Minibinder design against an HTH merR-type domain-containing protein

The target was a bacterial HTH merR-type domain-containing protein, or possibly one domain of it.

Target sequence: MANSKTIIHHSLFAEKEVEMDKKERQRRGLLKIGEVAKLCGVPKSTIRYYTDMGILKYVARTPGGVRLYPARETLMKMEMIKSLNKRRFTLKEIIEKLKK

Starting binder sequence: MSKLEKEVLKFFFSAFTELVKDLEEAVARNASDEEAEKIIEKYADKLRKFLKEKGVSEKDAKFIIEIFKNSSSLLHILLKAEHAKEEAEEELEQ

All structures and binding outcomes here came from computed predictions, and none was measured.

The first step combined F13→H in helix 1 of the binder with I67→R in helix 3. F13 had rested against target I55, K77, M80 and I81, and I67 against target S83 and L84. Predicted affinity fell sharply, and the starting design remained the baseline. No reliable bound pose emerged. Both swaps put polar groups on a largely hydrophobic surface, a likely cost, though their effects could not be separated.

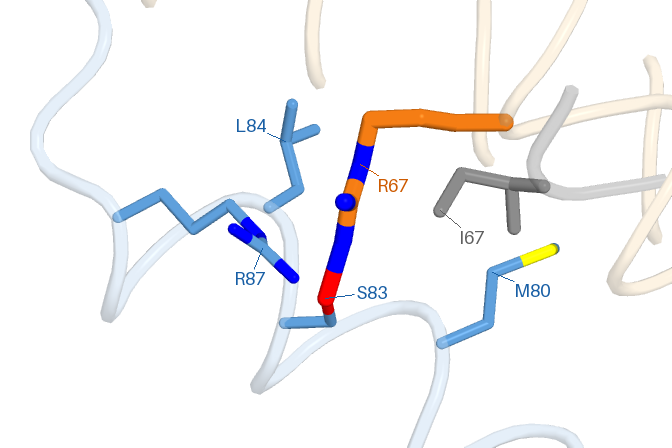
I67→R near target M80, S83, L84 and R87, with the old side chain in gray, the new one in orange and target residues in blue. Dashes in these pictures mark polar contacts in a single prediction; only those that persist from model to model count as bonds in the text.

F63→L replaced a helix 3 ring that lay against target S83, L84 and R87. Predicted affinity fell, and the swap was dropped. The variant could not be placed with confidence. Leucine kept the hydrophobic character, so the site probably needed the reach or flat face of the ring.

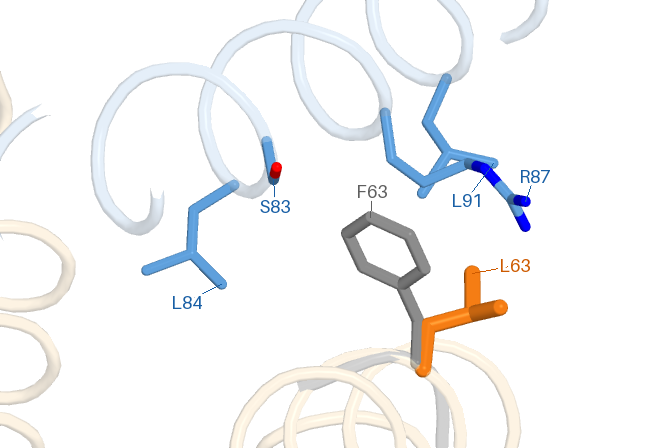
F63→L, overlaid on the earlier pose, near target S83, L84, R87 and L91.

Farther along helix 3, L75→Y changed a residue that touched only target M76. The result was a large rise in predicted affinity, and this design became the baseline. The tyrosine spanned target R72, E73 and M76, probably because a broad ring could cover both the methionine and the hydrocarbon stems of its charged neighbors. Binder F16 and T17 also reached target K77, the latter by a hydrogen bond, and binder L79 met target R72. Binder E5 and L9 lost some packing.

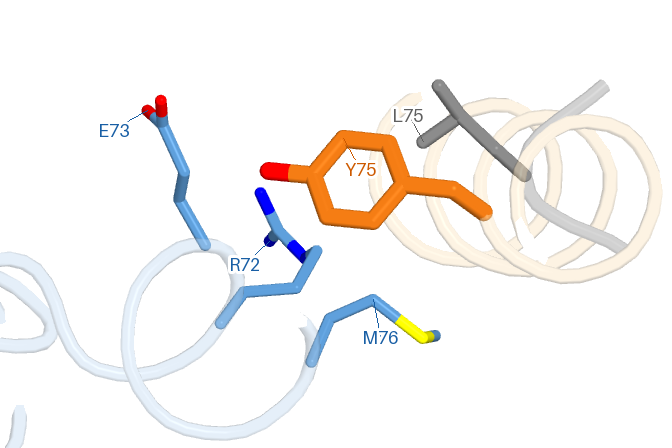
L75→Y beside target R72, E73 and M76.

Y75→E then put an acid where the ring had covered target R72, E73 and M76. Predicted affinity dropped steeply, so the tyrosine stayed. The glutamate formed a salt bridge with R72 and still touched M76, but it left E73, and the new contacts of binder F16, T17 and L79 disappeared. An exposed charge pair was apparently a poor trade for the ring's packing.

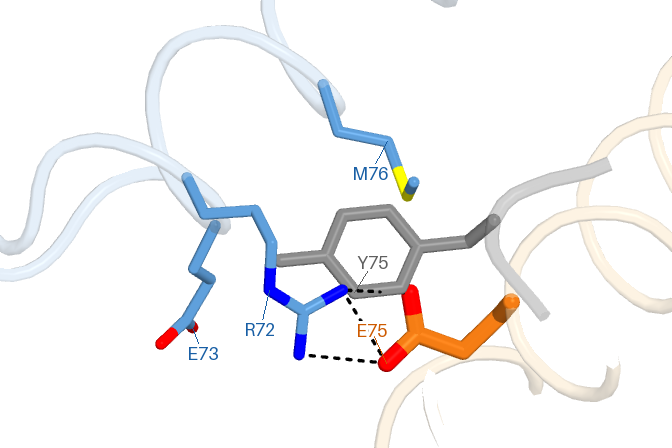
Y75→E beside target R72, E73 and M76.

Y75→A cut the same side chain, with its contacts to target R72, E73 and M76, down to a methyl group. A large fall in predicted affinity left the baseline unchanged. The model found no dependable pose, which suggested that the ring anchored this end of the interface.

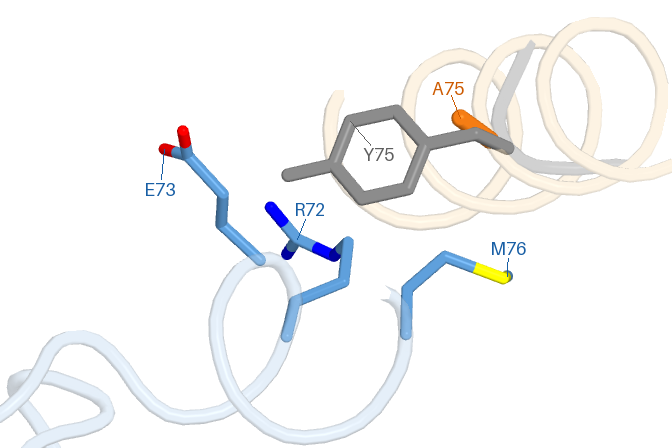
Y75→A, overlaid on the earlier pose, near target R72, E73 and M76.

The next step made S57→P, F63→E and Y75→A together. Binder S57 sat in a loop with no lasting target contact, F63 now leaned on target R87, and Y75 covered target R72, E73 and M76. Predicted affinity fell far below the baseline, and all three were discarded. The binding pose was again uncertain. Y75→A had done as much alone, so little could be learned about the other two.

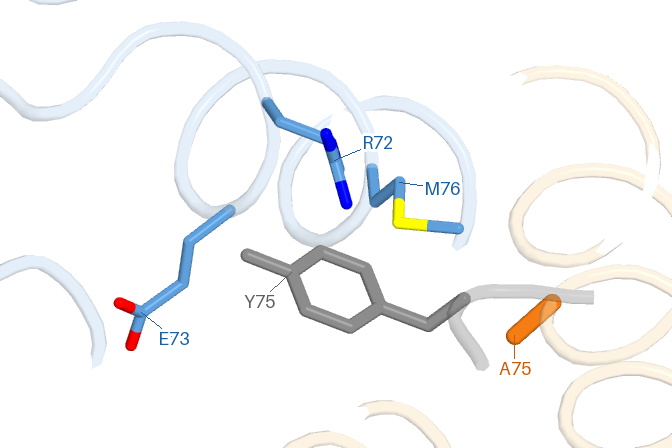
Y75→A, one of three swaps, near target R72, E73 and M76.

F13→K introduced a charge where the helix 1 ring sat among target I55, K77, M80 and I81. It brought a steep fall in predicted affinity and was not kept. No convincing complex formed in the model. The lysine would probably have had to bury its charge among hydrophobic side chains, close to the like charge of K77.

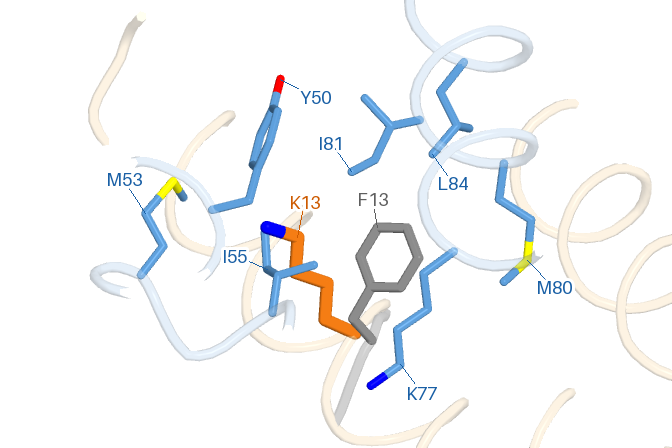
F13→K, overlaid on the earlier pose, near target Y50, M53, I55, K77, M80, I81 and L84.

F16→L and I67→V shrank two hydrophobic residues at once. In helix 1, F16 had contacted target M76, K77 and M80, while I67 lay on target S83 and L84. Predicted affinity fell heavily, and the baseline stood. The variant had no trustworthy pose. Lost packing was a plausible cause, but this step could not show which swap was responsible.

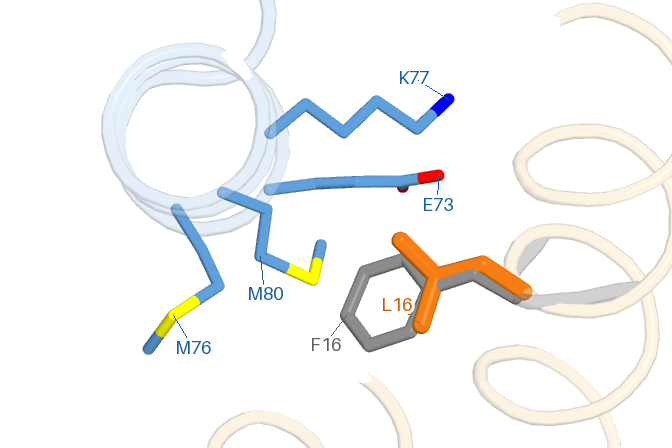
F16→L, overlaid on the earlier pose, near target E73, M76, K77 and M80.

L9→I reshaped a helix 1 side chain that only grazed target I55 and L84. Predicted affinity went down, and leucine was retained. The isoleucine made firmer contact with I55 and binder E82 paired with target R72, while binder K6 lost target M53. These changes did not clearly explain the fall, although a β-branched residue may have suited the helix less well.

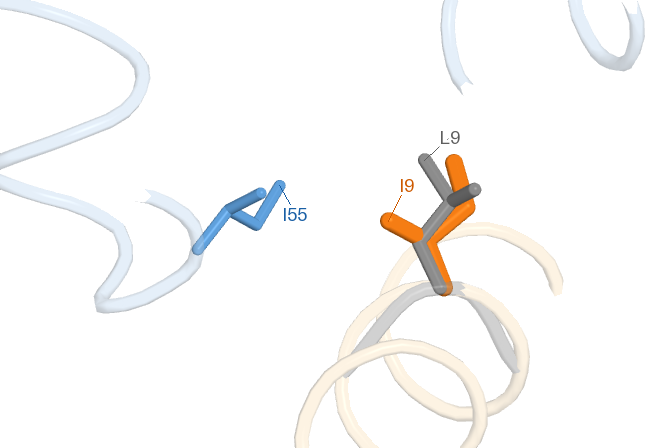
L9→I beside target I55, with the earlier binder overlaid on the new pose.

I67→T and L79→W came together in helix 3, where I67 touched target S83 and L84, and L79 touched target R72. The pair lowered predicted affinity substantially and was set aside. The threonine held only L84, and the tryptophan found no steady partner. The binder shifted, bringing its F63 onto target S83 but pulling its F16 and T17 off target K77 and its Y75 off target E73. Either added polarity at 67 or added bulk at 79 could have unsettled it.

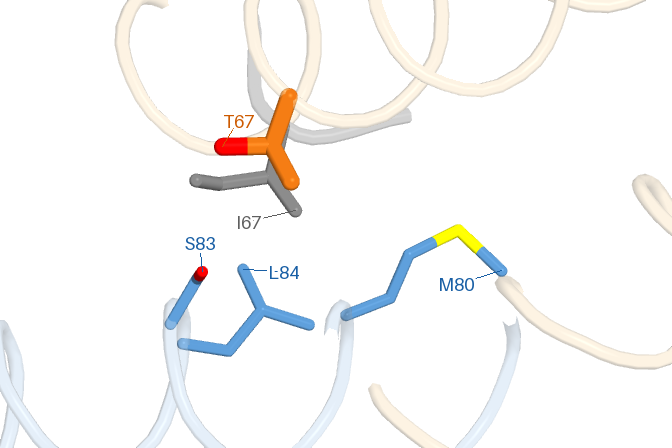
I67→T near target M80, S83 and L84.

L79→Q, made alone, put an amide in place of the leucine lying against target R72. Predicted affinity fell a long way, so the baseline kept L79. The glutamine hydrogen-bonded to R72, and binder E82 formed a salt bridge with the same arginine. However, binder F16 lost target M76 and binder Y75 lost target E73. The polar links apparently did not make up for the loosened packing.

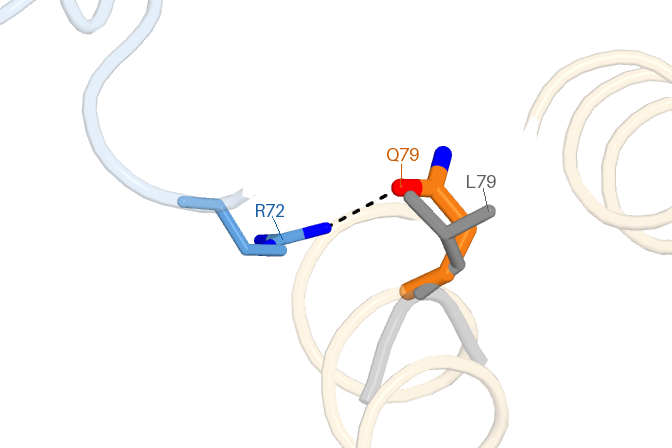
L79→Q beside target R72.

K6→R, S14→D and T17→S were three swaps along helix 1. K6 had touched target M53, S14 had no stable target contact, and T17 hydrogen-bonded to target K77. Predicted affinity rose, and all three entered the baseline. R6 merely brushed M53 and D14 had no steady partner, but S17 hydrogen-bonded to both E73 and K77 of the target. Binder V20 also settled against target E73, and binder E82 paired with target R72. The small hydroxyl side chain may have allowed a closer fit, though no swap could be credited individually.

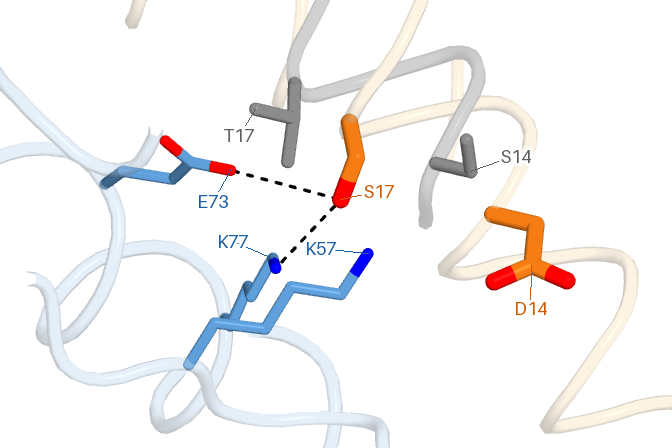
T17→S and S14→D near target K57, E73 and K77.

I67→R was then tested by itself, replacing an isoleucine that now contacted target M80, S83 and L84. The fall in predicted affinity was large, and the swap was rejected. The arginine made a hydrogen bond to S83 but gave up the packing on all three residues. The position appeared to need hydrophobic contact with M80 and L84 more than a partner for the serine.

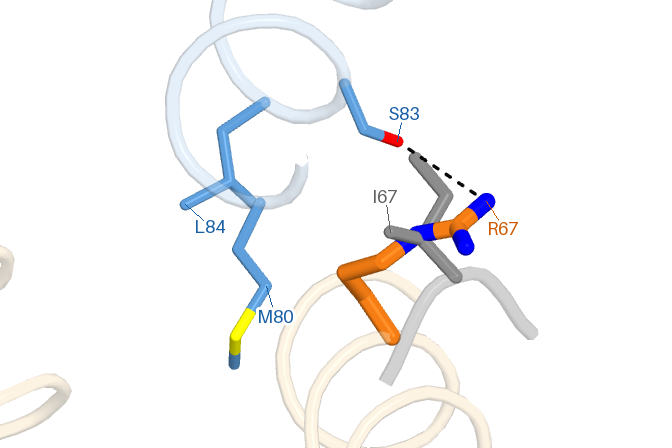
I67→R near target M80, S83 and L84.

F16→V was paired with E24→R in helix 1. F16 had covered target M76, K77 and M80, whereas E24 made no regular contact with the target. Predicted affinity declined, leaving the baseline as it was. The valine reached K77 and M80 but not M76, and R24 found no partner. Binder S17 and Y75 both lost target E73, and binder L74 lost target M76. The missing ring was the likelier cause, although an effect of the charge reversal was not excluded.

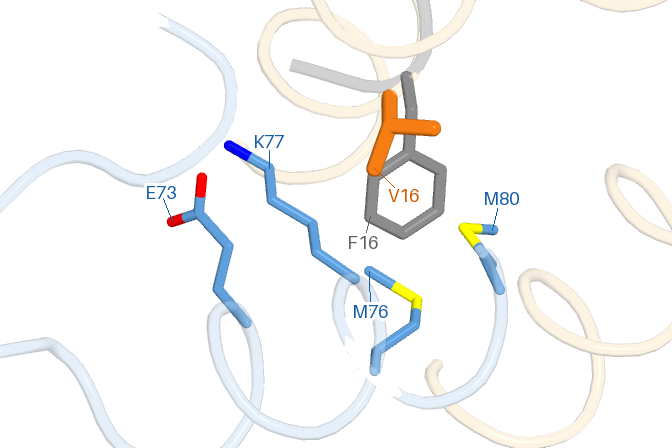
F16→V near target E73, M76, K77 and M80.

F13→M and I67→V altered both contacting helices. F13 had been touching target I55, K77, M80, I81 and L84, and I67 target M80, S83 and L84. This step raised predicted affinity and supplied the new baseline. M13 kept all of the ring's partners except L84, and V67 kept all three of its own. Binder E5 gained a salt bridge with target R88, binder R6 settled on target M53, and binder F63 reached target L84. Slimmer hydrophobic side chains may have let the helices seat better, but neither swap was isolated. Since valine was tolerated here, F16→L became the stronger suspect in the earlier step that paired it with I67→V.

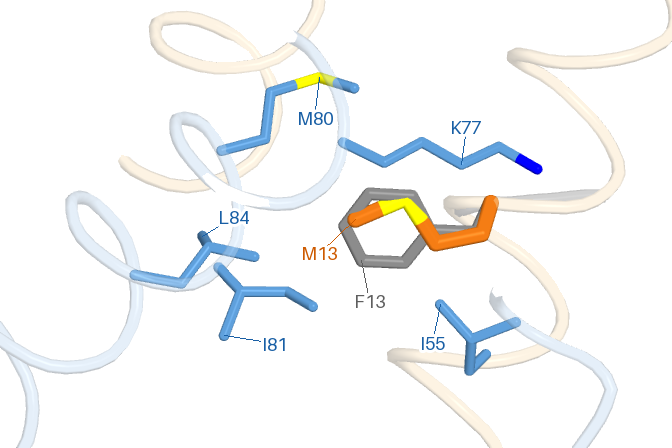
F13→M among target I55, K77, M80, I81 and L84.

M13→S placed a small polar residue where the methionine had lain against target I55, K77, M80 and I81. Predicted affinity plunged, and methionine was kept. The serine still touched I55 and hydrogen-bonded to its backbone and to K77, but it no longer reached M80 or I81. Those bonds probably could not compensate for leaving the hydrophobic site unfilled.

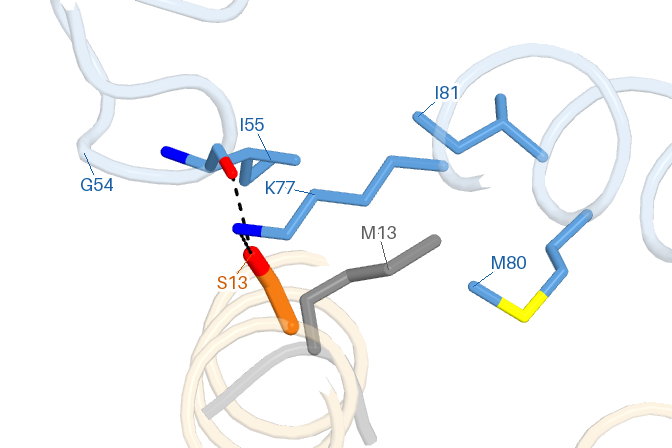
M13→S near target G54, I55, K77, M80 and I81.

I64→T and L78→M changed two helix 3 residues that only skimmed the target, at L84 and M76 respectively. Predicted affinity held about level, and neither swap was carried forward. T64 remained in marginal contact with L84, while M78 lay against target R72. Both positions seemed peripheral, although opposing effects could have cancelled.

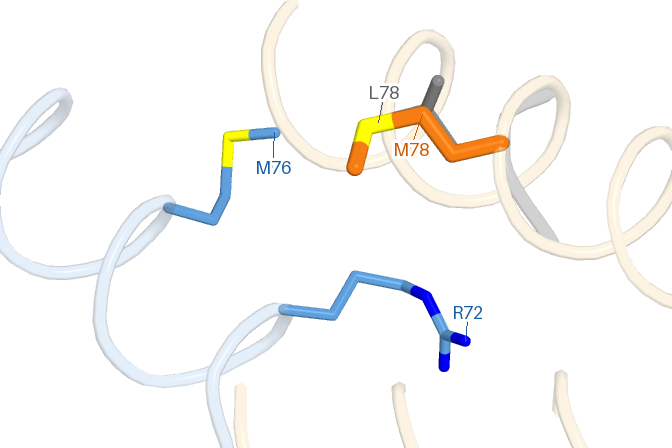
L78→M near target R72 and M76.

The best design overall carried K6→R, F13→M, S14→D, T17→S, I67→V and L75→Y. It had a confidently modelled interface and a predicted affinity far above that of the start.

Final binder sequence: MSKLEREVLKFFMDAFSELVKDLEEAVARNASDEEAEKIIEKYADKLRKFLKEKGVSEKDAKFIIEVFKNSSSLYHILLKAEHAKEEAEEELEQ

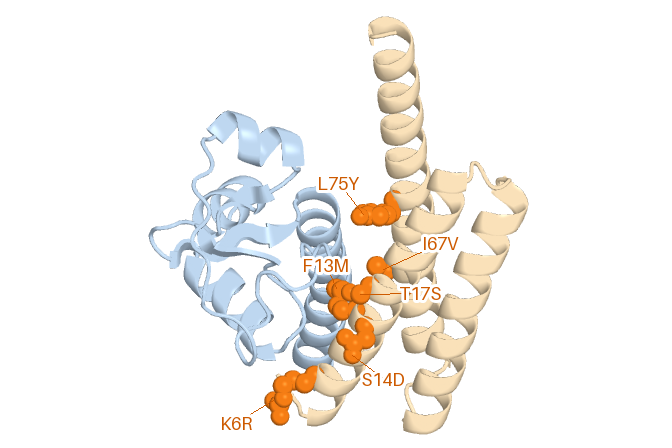
The whole final complex, with the target in pale blue, the binder in pale orange and the side chains that differ from the start as orange spheres.

The predictions favored two binder helices covering the target's hydrophobic stretch of I55, M76, M80, I81 and L84. Binder position 13 needed a sizeable nonpolar side chain, methionine or phenylalanine, while 67 suited valine or isoleucine. Rings did best at 16, over target M76, K77 and M80, and at 63, against target L84 and R87. Tyrosine at 75, across target R72, E73 and M76, gave the clearest gain from a single swap, and leucine was preferred at 9 and 79. Polar contacts accompanied this packing around its edges, with binder S17 bonding to target E73 and K77, and binder E5 and E82 pairing with target R88 and R72.

The predictions disfavored charges at 13 or 67 and smaller replacements for the rings at 16, 63 and 75. Most consistently, they argued against trading packing for a hydrogen bond or salt bridge, which sharply lowered predicted affinity at 13, 67, 75 and 79.